The starting design was an antibody Fv modelled against a J domain-containing protein from Marinoscillum. Both variable domains met the target, largely through charged side chains. All the structures and outcomes we will look at came from computation, and none was measured in an experiment.

Target: MNLRAYLIGKKIDPDRLKSNESDLYKSFNIIFSQMHPDSFTAQKLFLINKLRRKYRLEKEPEENAVKQVKKVKPKIVPRLK

Starting design: VH: QVQLQQSGAEVMKPGASVKISCKGTGYTFTSYDMEWVKQRPGHGLERIGEILIRYGSTNYNEKFRGKATFTADKSSKTAYMQLSSLTSEDSAVYYCAREYKRSIPMAYWGQGTSVTVSS VL: DVLMTQTPLSLPVSLGDQASISCRSSQSLVDEDGNNYLEWYLQKPGQSPKLLIYKASNRFSGVPDRFSGSGSGTDFTLKISRVEAEDLGVYYCFQDLHEPYTFGGGTKLEIK

Structure prediction before any mutation:
């Protein structure tokens, strides 16, 4: 599992995190690659919760929407900020 | 129409485990997260956590870590919660509930499953 | 954990009265964008809870307009402009901003 998939599972918007916290995102990529996801969560629980509050995943991420041309796009989606 | 059908009441002995099922119909099962809620008389409602069906990821209230385990079977459109090492504190009605959207929780609820742990 | 305090614990009313239920949180429920992560649920006797209000003031689909939610930050109110028999039961507020997400203790709306 990569960091992006991990963040989606924690309901954190990975694109917003990467764009707004680029240094943190790079650090997370390094640390996450060095340990089990459960250990990453346990070590960083309060930070992960804080990031979820700031960058809450409210839409399907871009990579999950790739190649969806005929799509039922999300019709009733909470507005992003 | 969205329906969540839960398994029937359970009477269990202390120390046992129980697995509660929640079958979702009337919607695309993998498109929405399933949440779990505990209701004890006199203690109100407690949200246990959630499973993101599409991704298989789980998020638990820390109070229930090790007590509750969420799984799902996409082919049968059924979510599960297992409660382990049962005590009298686990005697409650347990609900599954589906989000309306990612930011709007617990819009559709199952009928509840009563678990009674008796000595 | 965020403590959600509801008042009153029991609210006896006559049919047709206005009812007002308060929910106070121990931490602010507003995010940086001004959204309040506060819901209201009704649990009628023998039934599962039902969503009434989301994000403090938005009525869920099918909820009558006699229900209205207001408030921001730490103080929230649910109002019922004219209570009907089908409105009786226990009302819960719920916050979904600060993990673990927590319910209030409930307010029982009953006929006096």
């Amino acid at each position: 599992m990569n960091l992006r998939a991990y963040l989606i599972g924690k309901k954190i918007d990975p694109d917003r995190l990467k764009s707004n916290e680029s240094d943190l995102y790079k650090s997370f990529n390094i640390i996450f690659s060095q340990m089990h996801p459960d250990s990453f969560t346990a070590q960083k629980l309060f930070l992960i919760n804080k990031l979820r509050r700031k960058y809450r995943l409210e839409k399907e991420p871009e990579e999950n929407a790739v190649k969806q041309v005929k799509k039922v796009k999300p019709k009733i989606v909470p507005r992003l900020k | 129409q969205v329906q969540l059908q839960q398994s029937g009441a359970e009477v269990m002995k202390p120390g046992a485990s129980v697995k509660i099922s929640c079958k979702g119909t009337g919607y695309t099962f993998t498109s929405y997260d399933m949440e779990w809620v505990k209701q004890r008389p006199g203690h109100g409602l407690e949200r246990i956590g959630e499973i993101l069906i599409r991704y298989g990821s789980t998020n638990y209230n820390e109070k229930f870590r090790g007590k509750a385990t969420f799984t799902a079977d996409k082919s049968s459109k059924t979510a599960y919660m297992q409660l382990s090492s049962l005590t009298s504190e686990d005697s409650a009605v347990y609900y599954c509930a589906r989000e309306y959207k990612r930011s709007i929780p617990m819009a559709y609820w199952g009928q509840g499953t009563s678990v009674t742990v008796s000595s | 954990d965020v403590l959600m305090t509801q008042t009153p614990l029991s609210l006896p009313v006559s049919l047709g009265d206005q009812a007002s239920i308060s929910c106070r949180s121990s931490q602010s429920l507003v995010d940086e964008d001004g959204n309040n992560y506060l819901e209201w649920y009704l649990q009628k006797p023998g039934q599962s809870p039902k969503l009434l209000i989301y994000k403090a003031s938005n009525r869920f689909s099918g909820v009558p307009d006699r229900f209205s939610g207001s408030g921001s930050g730490t103080d929230f109110t649910l109002k019922i402009s004219r209570v009907e028999a089908e409105d009786l039961g226990v009302y819960y507020c719920f916050q979904d901003l600060h993990e673990p997400y927590t319910f209030g203790g409930g307010t029982k709306l009953e006929i006096k």

Numbering runs sequentially along each chain, rather than by an antibody scheme. Binder residues carry VH or VL, and residues without that prefix belong to the target.

On the heavy side, VH D33, E50 and E99 formed salt bridges with K11, while CDR-H2 lay against I8, G9 and K10. VH R102 reached across to L57 and E60. On the light side, VL E99 paired with R52, VL D96 paired with R56, and VL Y37 hydrogen-bonded to E58. This design was our first lead.

## Mutant 1: VH 102

The first replacement was R to Y at position 102 of VH, and the mutant was predicted to bind far less tightly than the current lead. The arginine, in CDR-H3, had packed against L57 and formed a salt bridge with E60, despite lying near the positive K11. Tyrosine could not supply that charge, which may have mattered, but the mutant had no reliable pose to inspect.

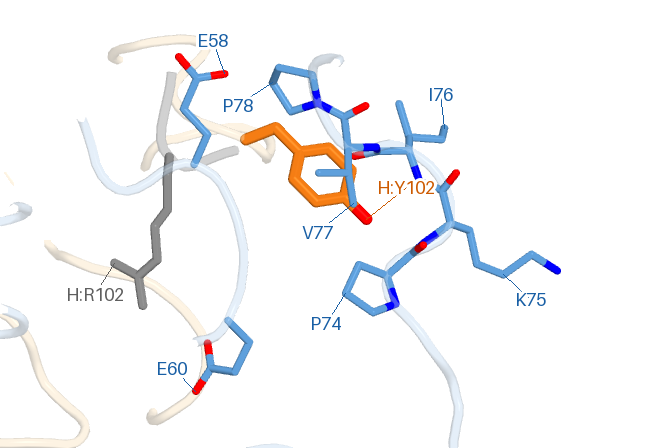
VH R to Y at position 102, overlaid on the earlier pose near E58, E60 and P74 to P78, with the old side chain gray, the new one orange and target residues blue. Only one of the repeated predictions is pictured each time, with dashes for its possible hydrogen bonds; some don't hold up in repeat predictions, and the text doesn't count them.

## Mutant 2: VL 33

What D to K at position 33 of VL did, basically, was boost predicted binding. The aspartate, in CDR-L1, had made no lasting contact, and the lysine sat near R16, a like charge. That hardly explained a gain. The pose also shifted, bringing VH R102 against K11, so the benefit may have been indirect. This mutant became the current lead.

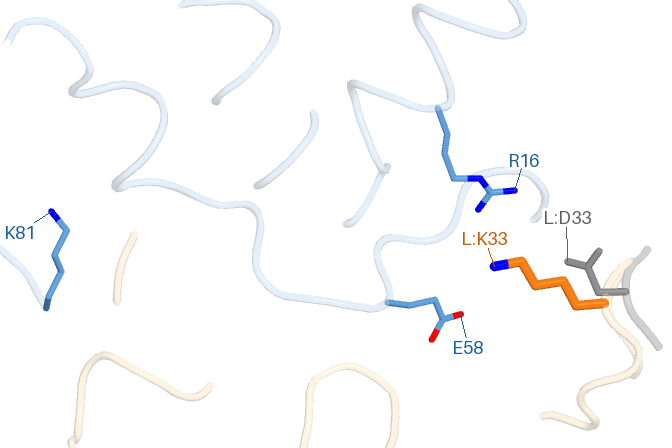
VL D to K at position 33, with target R16, E58 and K81.

## Mutant 3: VH 54 and 102, VL 37

Under R to H at position 54 and R to L at position 102 of VH, with Y to R at position 37 of VL, modelled binding was severely impaired. Both arginines had paired with E60, and the tyrosine had packed on R56 and hydrogen-bonded to E58. No dependable pose emerged, and the blame could not be divided among the replacements.

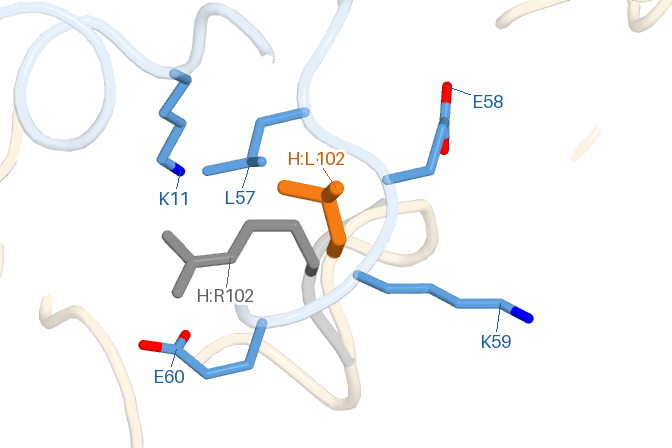
VH R to L at position 102, overlaid on the earlier pose beside K11 and L57 to E60.

## Mutant 4: VH 102, VL 32 and 101

Next came R to Y at position 102 of VH, with E to D at position 32 and Y to F at position 101 of VL. Predicted binding went sharply down, and the pose was uncertain. VL E32 had rested against K54, while VL Y101 only grazed R52 and R56. Tyrosine at VH 102 had already fared badly alone, so the conservative light-chain replacements were not necessarily at fault.

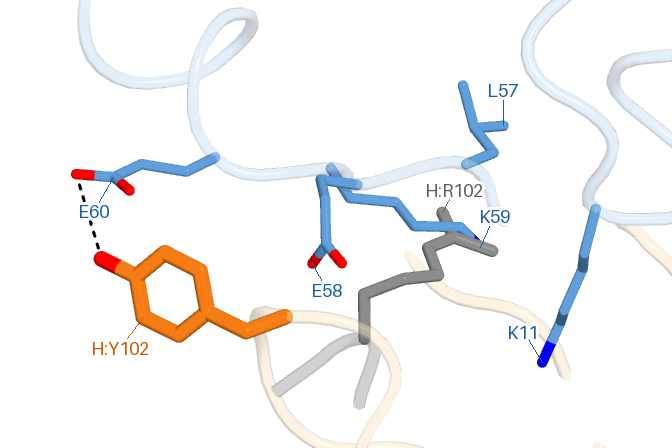
VH R to Y at position 102, with K11 and L57 to E60.

## Mutant 5: VH 50

The mutant with E to M at position 50 of VH was expected to bind much less tightly than the current lead. This CDR-H2 glutamate had both packed against K11 and paired with its charge. Methionine offered similar length without the charge, and no convincing pose was found. The likely lesson was that K11 needed an acidic partner here.

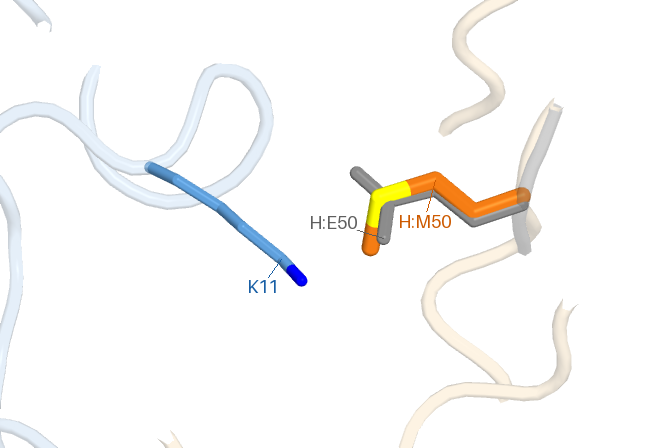
VH E to M at position 50, overlaid on the earlier pose beside K11.

## Mutant 6: VH 103, VL 37 and 101

What S to I at position 103 of VH did, together with Y to L at position 37 and Y to S at position 101 of VL, was greatly reduce computed binding. The isoleucine lost the serine's faint touch on E58, and the leucine lost the tyrosine's hold on R56 and E58.

In the shifted pose, VL S101 hydrogen-bonded to R53 and VL K33 paired with E58. But VH N59 let go of the G9 backbone, VH R102 stopped packing on E58, and VL H98 left R53. The new polar contacts apparently did not make up for the losses.

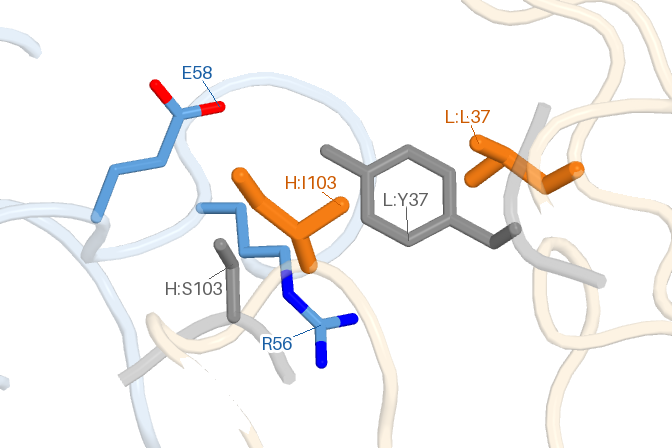
VL Y to L at position 37 and VH S to I at position 103, with R56 and E58.

## Mutant 7: VH 50, VL 32 and 55

With E to D at position 50 of VH, plus E to Q at position 32 and K to R at position 55 of VL, predicted binding was badly impaired. VL Q32 still packed on K54, and VL R55 lost only a marginal contact with E58. VH D50, however, no longer engaged K11. The pose moved, parting VH Y55 from E60 and VH R102 from K11. Aspartate may have been too short, though it was not tested alone.

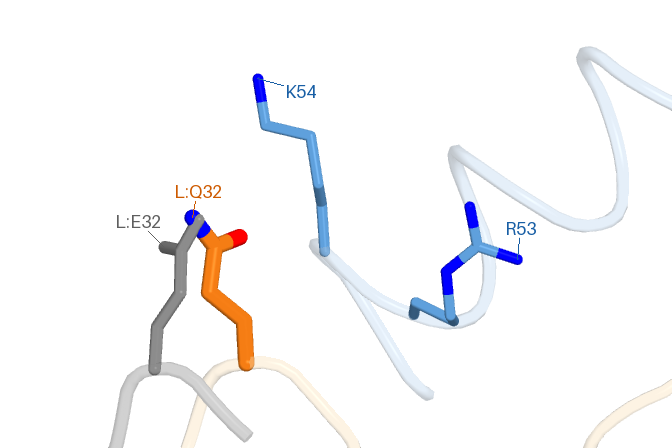
VL E to Q at position 32, with R53 and K54.

## Mutant 8: VH 33 and 50, VL 99

This mutant combined D to E at position 33 and E to L at position 50 of VH with E to R at position 99 of VL. Modelled binding fell steeply, leaving no trustworthy pose. Both heavy-chain acids had paired with K11, and VL E99 with R52 and R53. Removing an acid from one basic site while reversing the charge at another plausibly spoiled both.

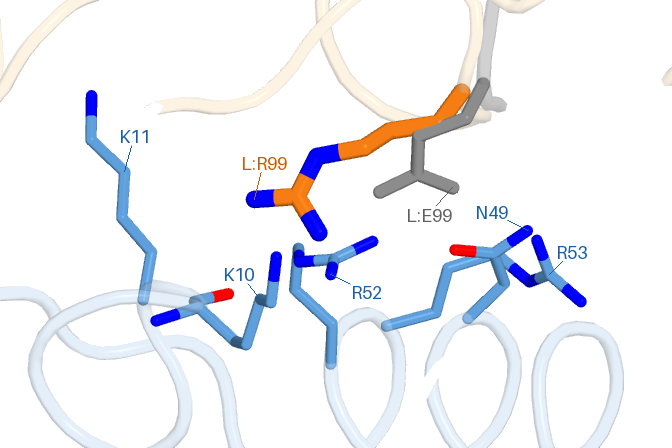
VL E to R at position 99, overlaid on the earlier pose near K10, K11, N49, R52 and R53.

## Mutant 9: VH 102

With R to N at position 102 of VH, the design was predicted to bind far less tightly than the current lead. The long arginine had lain against K11, L57 and E58 and paired with E60. A short, neutral asparagine presumably could not maintain that arrangement, and the complex had no well-defined pose.

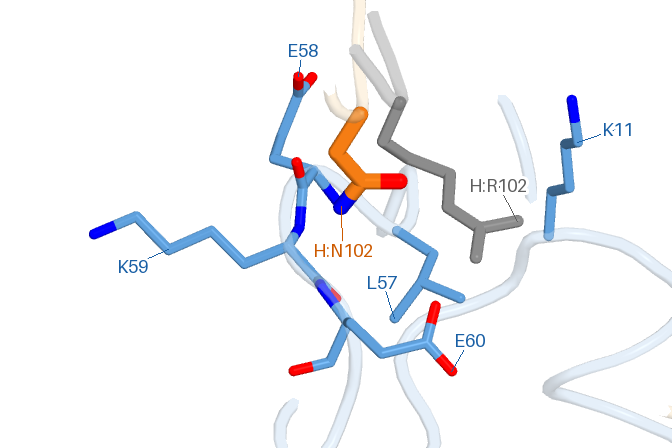
VH R to N at position 102, overlaid on the earlier pose beside K11 and L57 to E60.

## Mutant 10: VH 54 and 102, VL 98

What R to K at position 54 and R to N at position 102 of VH did, along with H to G at position 98 of VL, was raise predicted binding. The antibody took a different pose. Both arginine salt bridges to E60 disappeared, VH K54 made no stable contact, and VH N102 hydrogen-bonded to the L57 backbone. Where VL H98 had packed on R53, glycine just brushed N49 and R53.

The same asparagine had fared very badly alone, so its value depended on one or both companions, perhaps because they allowed the new pose. All three replacements were carried forward in the current lead.

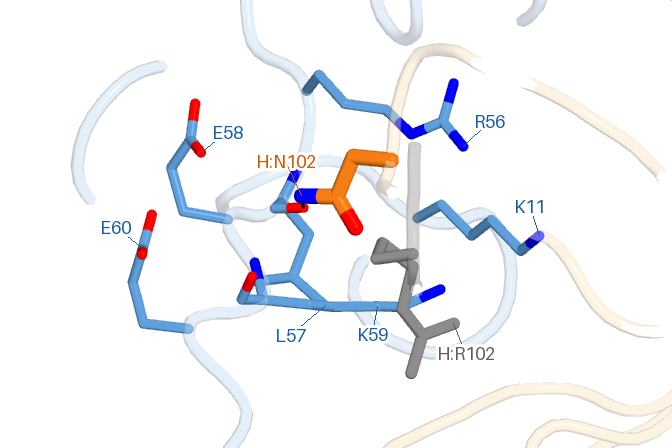
VH R to N at position 102, with K11 and R56 to E60.

## Mutant 11: VH 27 and 33, VL 99

Under Y to F at position 27 and D to E at position 33 of VH, with E to D at position 99 of VL, computed binding was heavily impaired and no pose was convincing. VH Y27 had been out of steady contact, but VH D33 now bridged K11 and K59. VL E99 had packed on R52 and hydrogen-bonded through its backbone to N49. Every charge was kept, suggesting that side-chain length may have mattered.

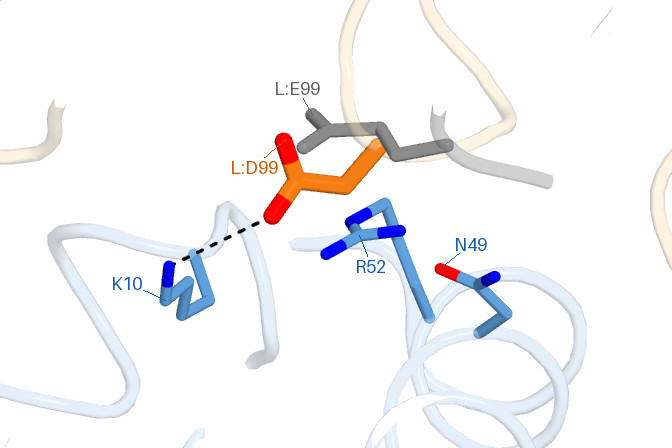
VL E to D at position 99, with K10, N49 and R52.

## Mutant 12: VH 32, 55 and 108

The replacements here, all in VH, were Y to F at positions 32 and 55 and Y to I at position 108. Predicted binding dropped a long way, and the pose shifted. VH F55 kept the packing on I8 and added A5, while position 108 had no steady contact either way. VH F32, lacking the hydroxyl, lost both the hydrogen bond and the packing with E63. That was the most visible cost, though not an isolated one.

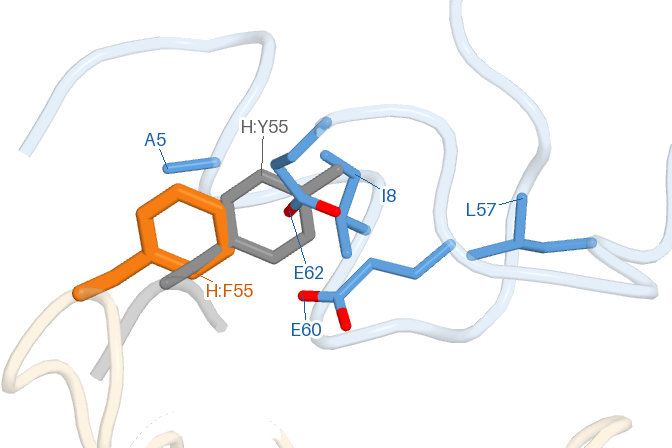
VH Y to F at position 55, with A5, I8, L57, E60 and E62.

## Mutant 13: VH 104

The mutant with I to V at position 104 of VH was expected to bind about as well as the current lead. Neither side chain made lasting contact with the target, so trimming this CDR-H3 residue probably cost little. The lead kept its isoleucine.

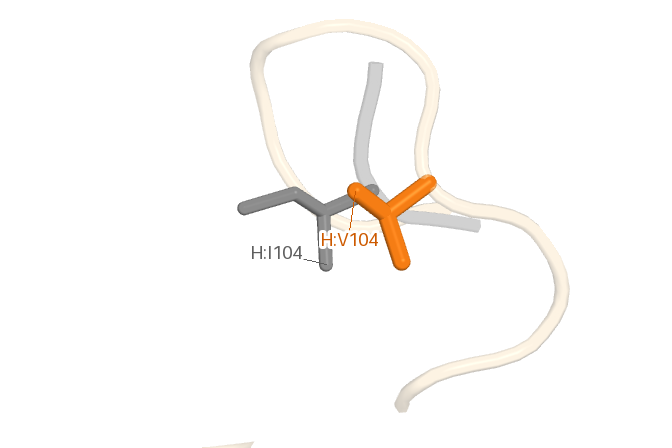
VH I to V at position 104, with no target residue near enough to draw.

## Mutant 14: VH 31 and 99, VL 37

What S to G at position 31 and E to D at position 99 of VH did, with Y to I at position 37 of VL, was cut modelled binding drastically. The antibody settled differently. The glycine lost the serine's light contacts with K59 and E62, and VL I37 packed on R56 where tyrosine had packed on R53. VH D99 lost the salt bridge to K59, so a shortened acid was again a suspect.

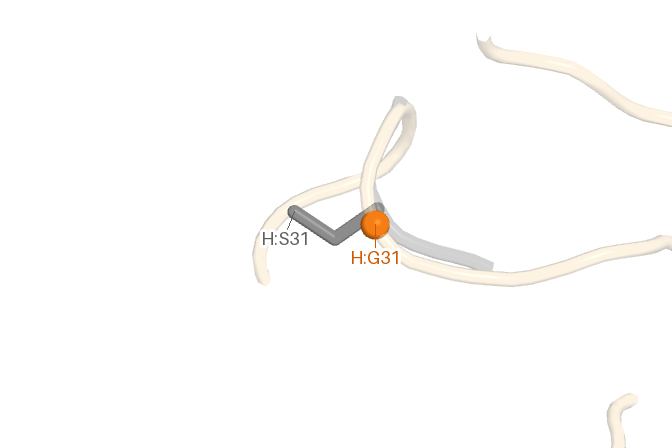
VH S to G at position 31, with the old binder overlaid on the new pose and no target residue near enough to draw.

## Mutant 15: VH 103

Under S to E at position 103 of VH, predicted binding was improved. Neither residue touched the target consistently, so direct contacts gave no explanation. Elsewhere, VL E32 gained packing on K54 and VL E99 lost packing on R52. Extra negative charge may have suited this basic target from a distance. The mutant became the current lead.

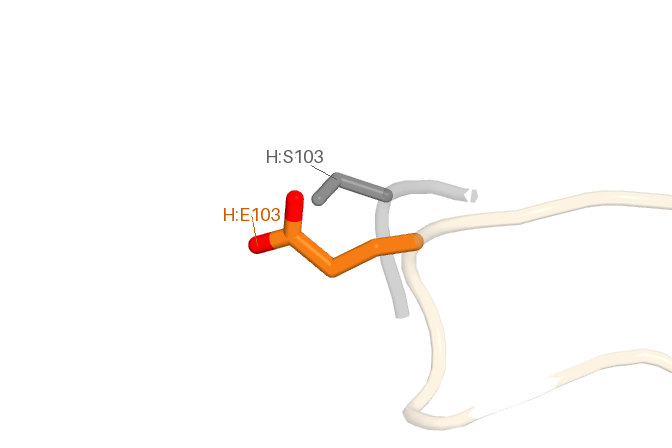
VH S to E at position 103, with no target residue near enough to draw.

## Mutant 16: VL 98

What happened with G to E at position 98 of VL was that computed binding went far down. The glycine, in CDR-L3, had only skimmed N49, whereas glutamate hydrogen-bonded to it and paired with R53. VL L97 also gained packing on R53. But the pose shifted, breaking the VL E32 salt bridges to K50 and K54 and the backbone hydrogen bond from VL D96 to R53. An attractive local pairing had seemingly displaced a better network.

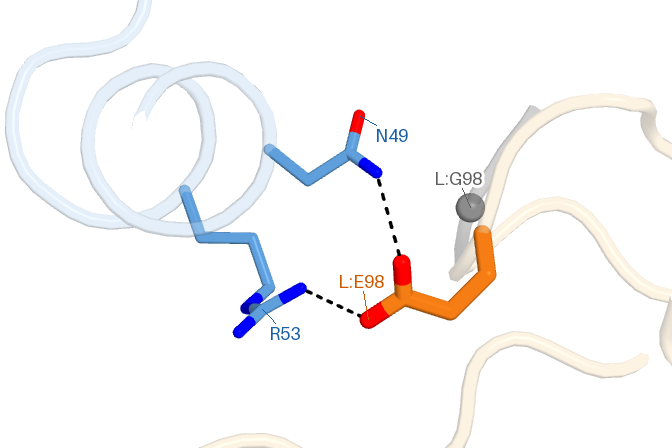
VL G to E at position 98, with the old binder overlaid on the new pose, beside N49 and R53.

## Mutant 17: VL 33

With K to Q at position 33 of VL, the design was predicted to bind less tightly than the current lead. Glutamine removed the like-charge approach to R16 and grazed R53, while VH N102 gained packing on K11 but lost a hydrogen bond to R56. As when it replaced aspartate, lysine seemed to help indirectly, and we were left without a clear local reason.

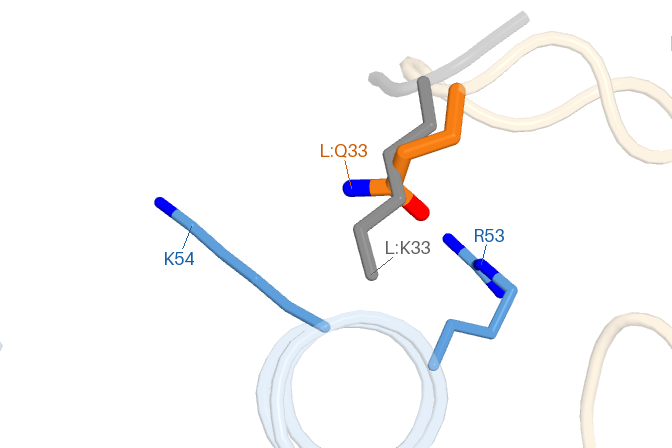
VL K to Q at position 33, with R53 and K54.

## The final design and what the target favored

The best design overall was mutant 15, with a confidently modelled interface and far better predicted binding than the start. It carried K54, N102 and E103 in VH, and K33 and G98 in VL.

Final design: VH: QVQLQQSGAEVMKPGASVKISCKGTGYTFTSYDMEWVKQRPGHGLERIGEILIKYGSTNYNEKFRGKATFTADKSSKTAYMQLSSLTSEDSAVYYCAREYKNEIPMAYWGQGTSVTVSS VL: DVLMTQTPLSLPVSLGDQASISCRSSQSLVDEKGNNYLEWYLQKPGQSPKLLIYKASNRFSGVPDRFSGSGSGTDFTLKISRVEAEDLGVYYCFQDLGEPYTFGGGTKLEIK

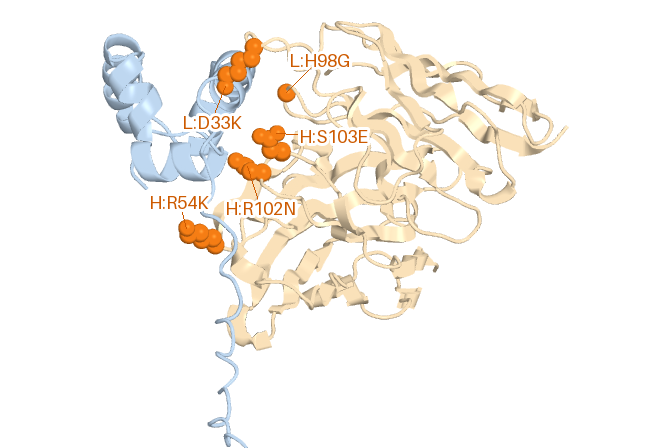
The whole final complex, with the target pale blue, the binder pale orange and side chains that differ from the start as orange spheres.

Above all, the predictions favored well-placed acids facing the target's lysines and arginines. VH D33 and E50 held K11, and VH D33 and E99 held K59. VL E32 paired with K50 and K54, and VL D96 with R53. Of these positions, only VH 50 was tested alone, where methionine was strongly disfavored.

Around those charges, the favored design packed VH L52 on G9 and K11, VH Y55 on I8, and VL Y37 on R53. VH N59 hydrogen-bonded to G9 and K10, VH T28 and Y32 met E63 and E62, and framework VH R65 paired with D38. VH 102 depended on context: arginine suited the early pose, and asparagine, bonded to R56 and the L57 backbone, suited the later one. Lysine at VL 33 and glutamate at VH 103 were favored without forming steady salt bridges.

The predictions argued against removing the interface acids, and against assuming that aspartate and glutamate were interchangeable, although those swaps always came with other replacements. They also favored keeping glycine at VL 98 over adding a salt bridge that cost the neighboring contacts.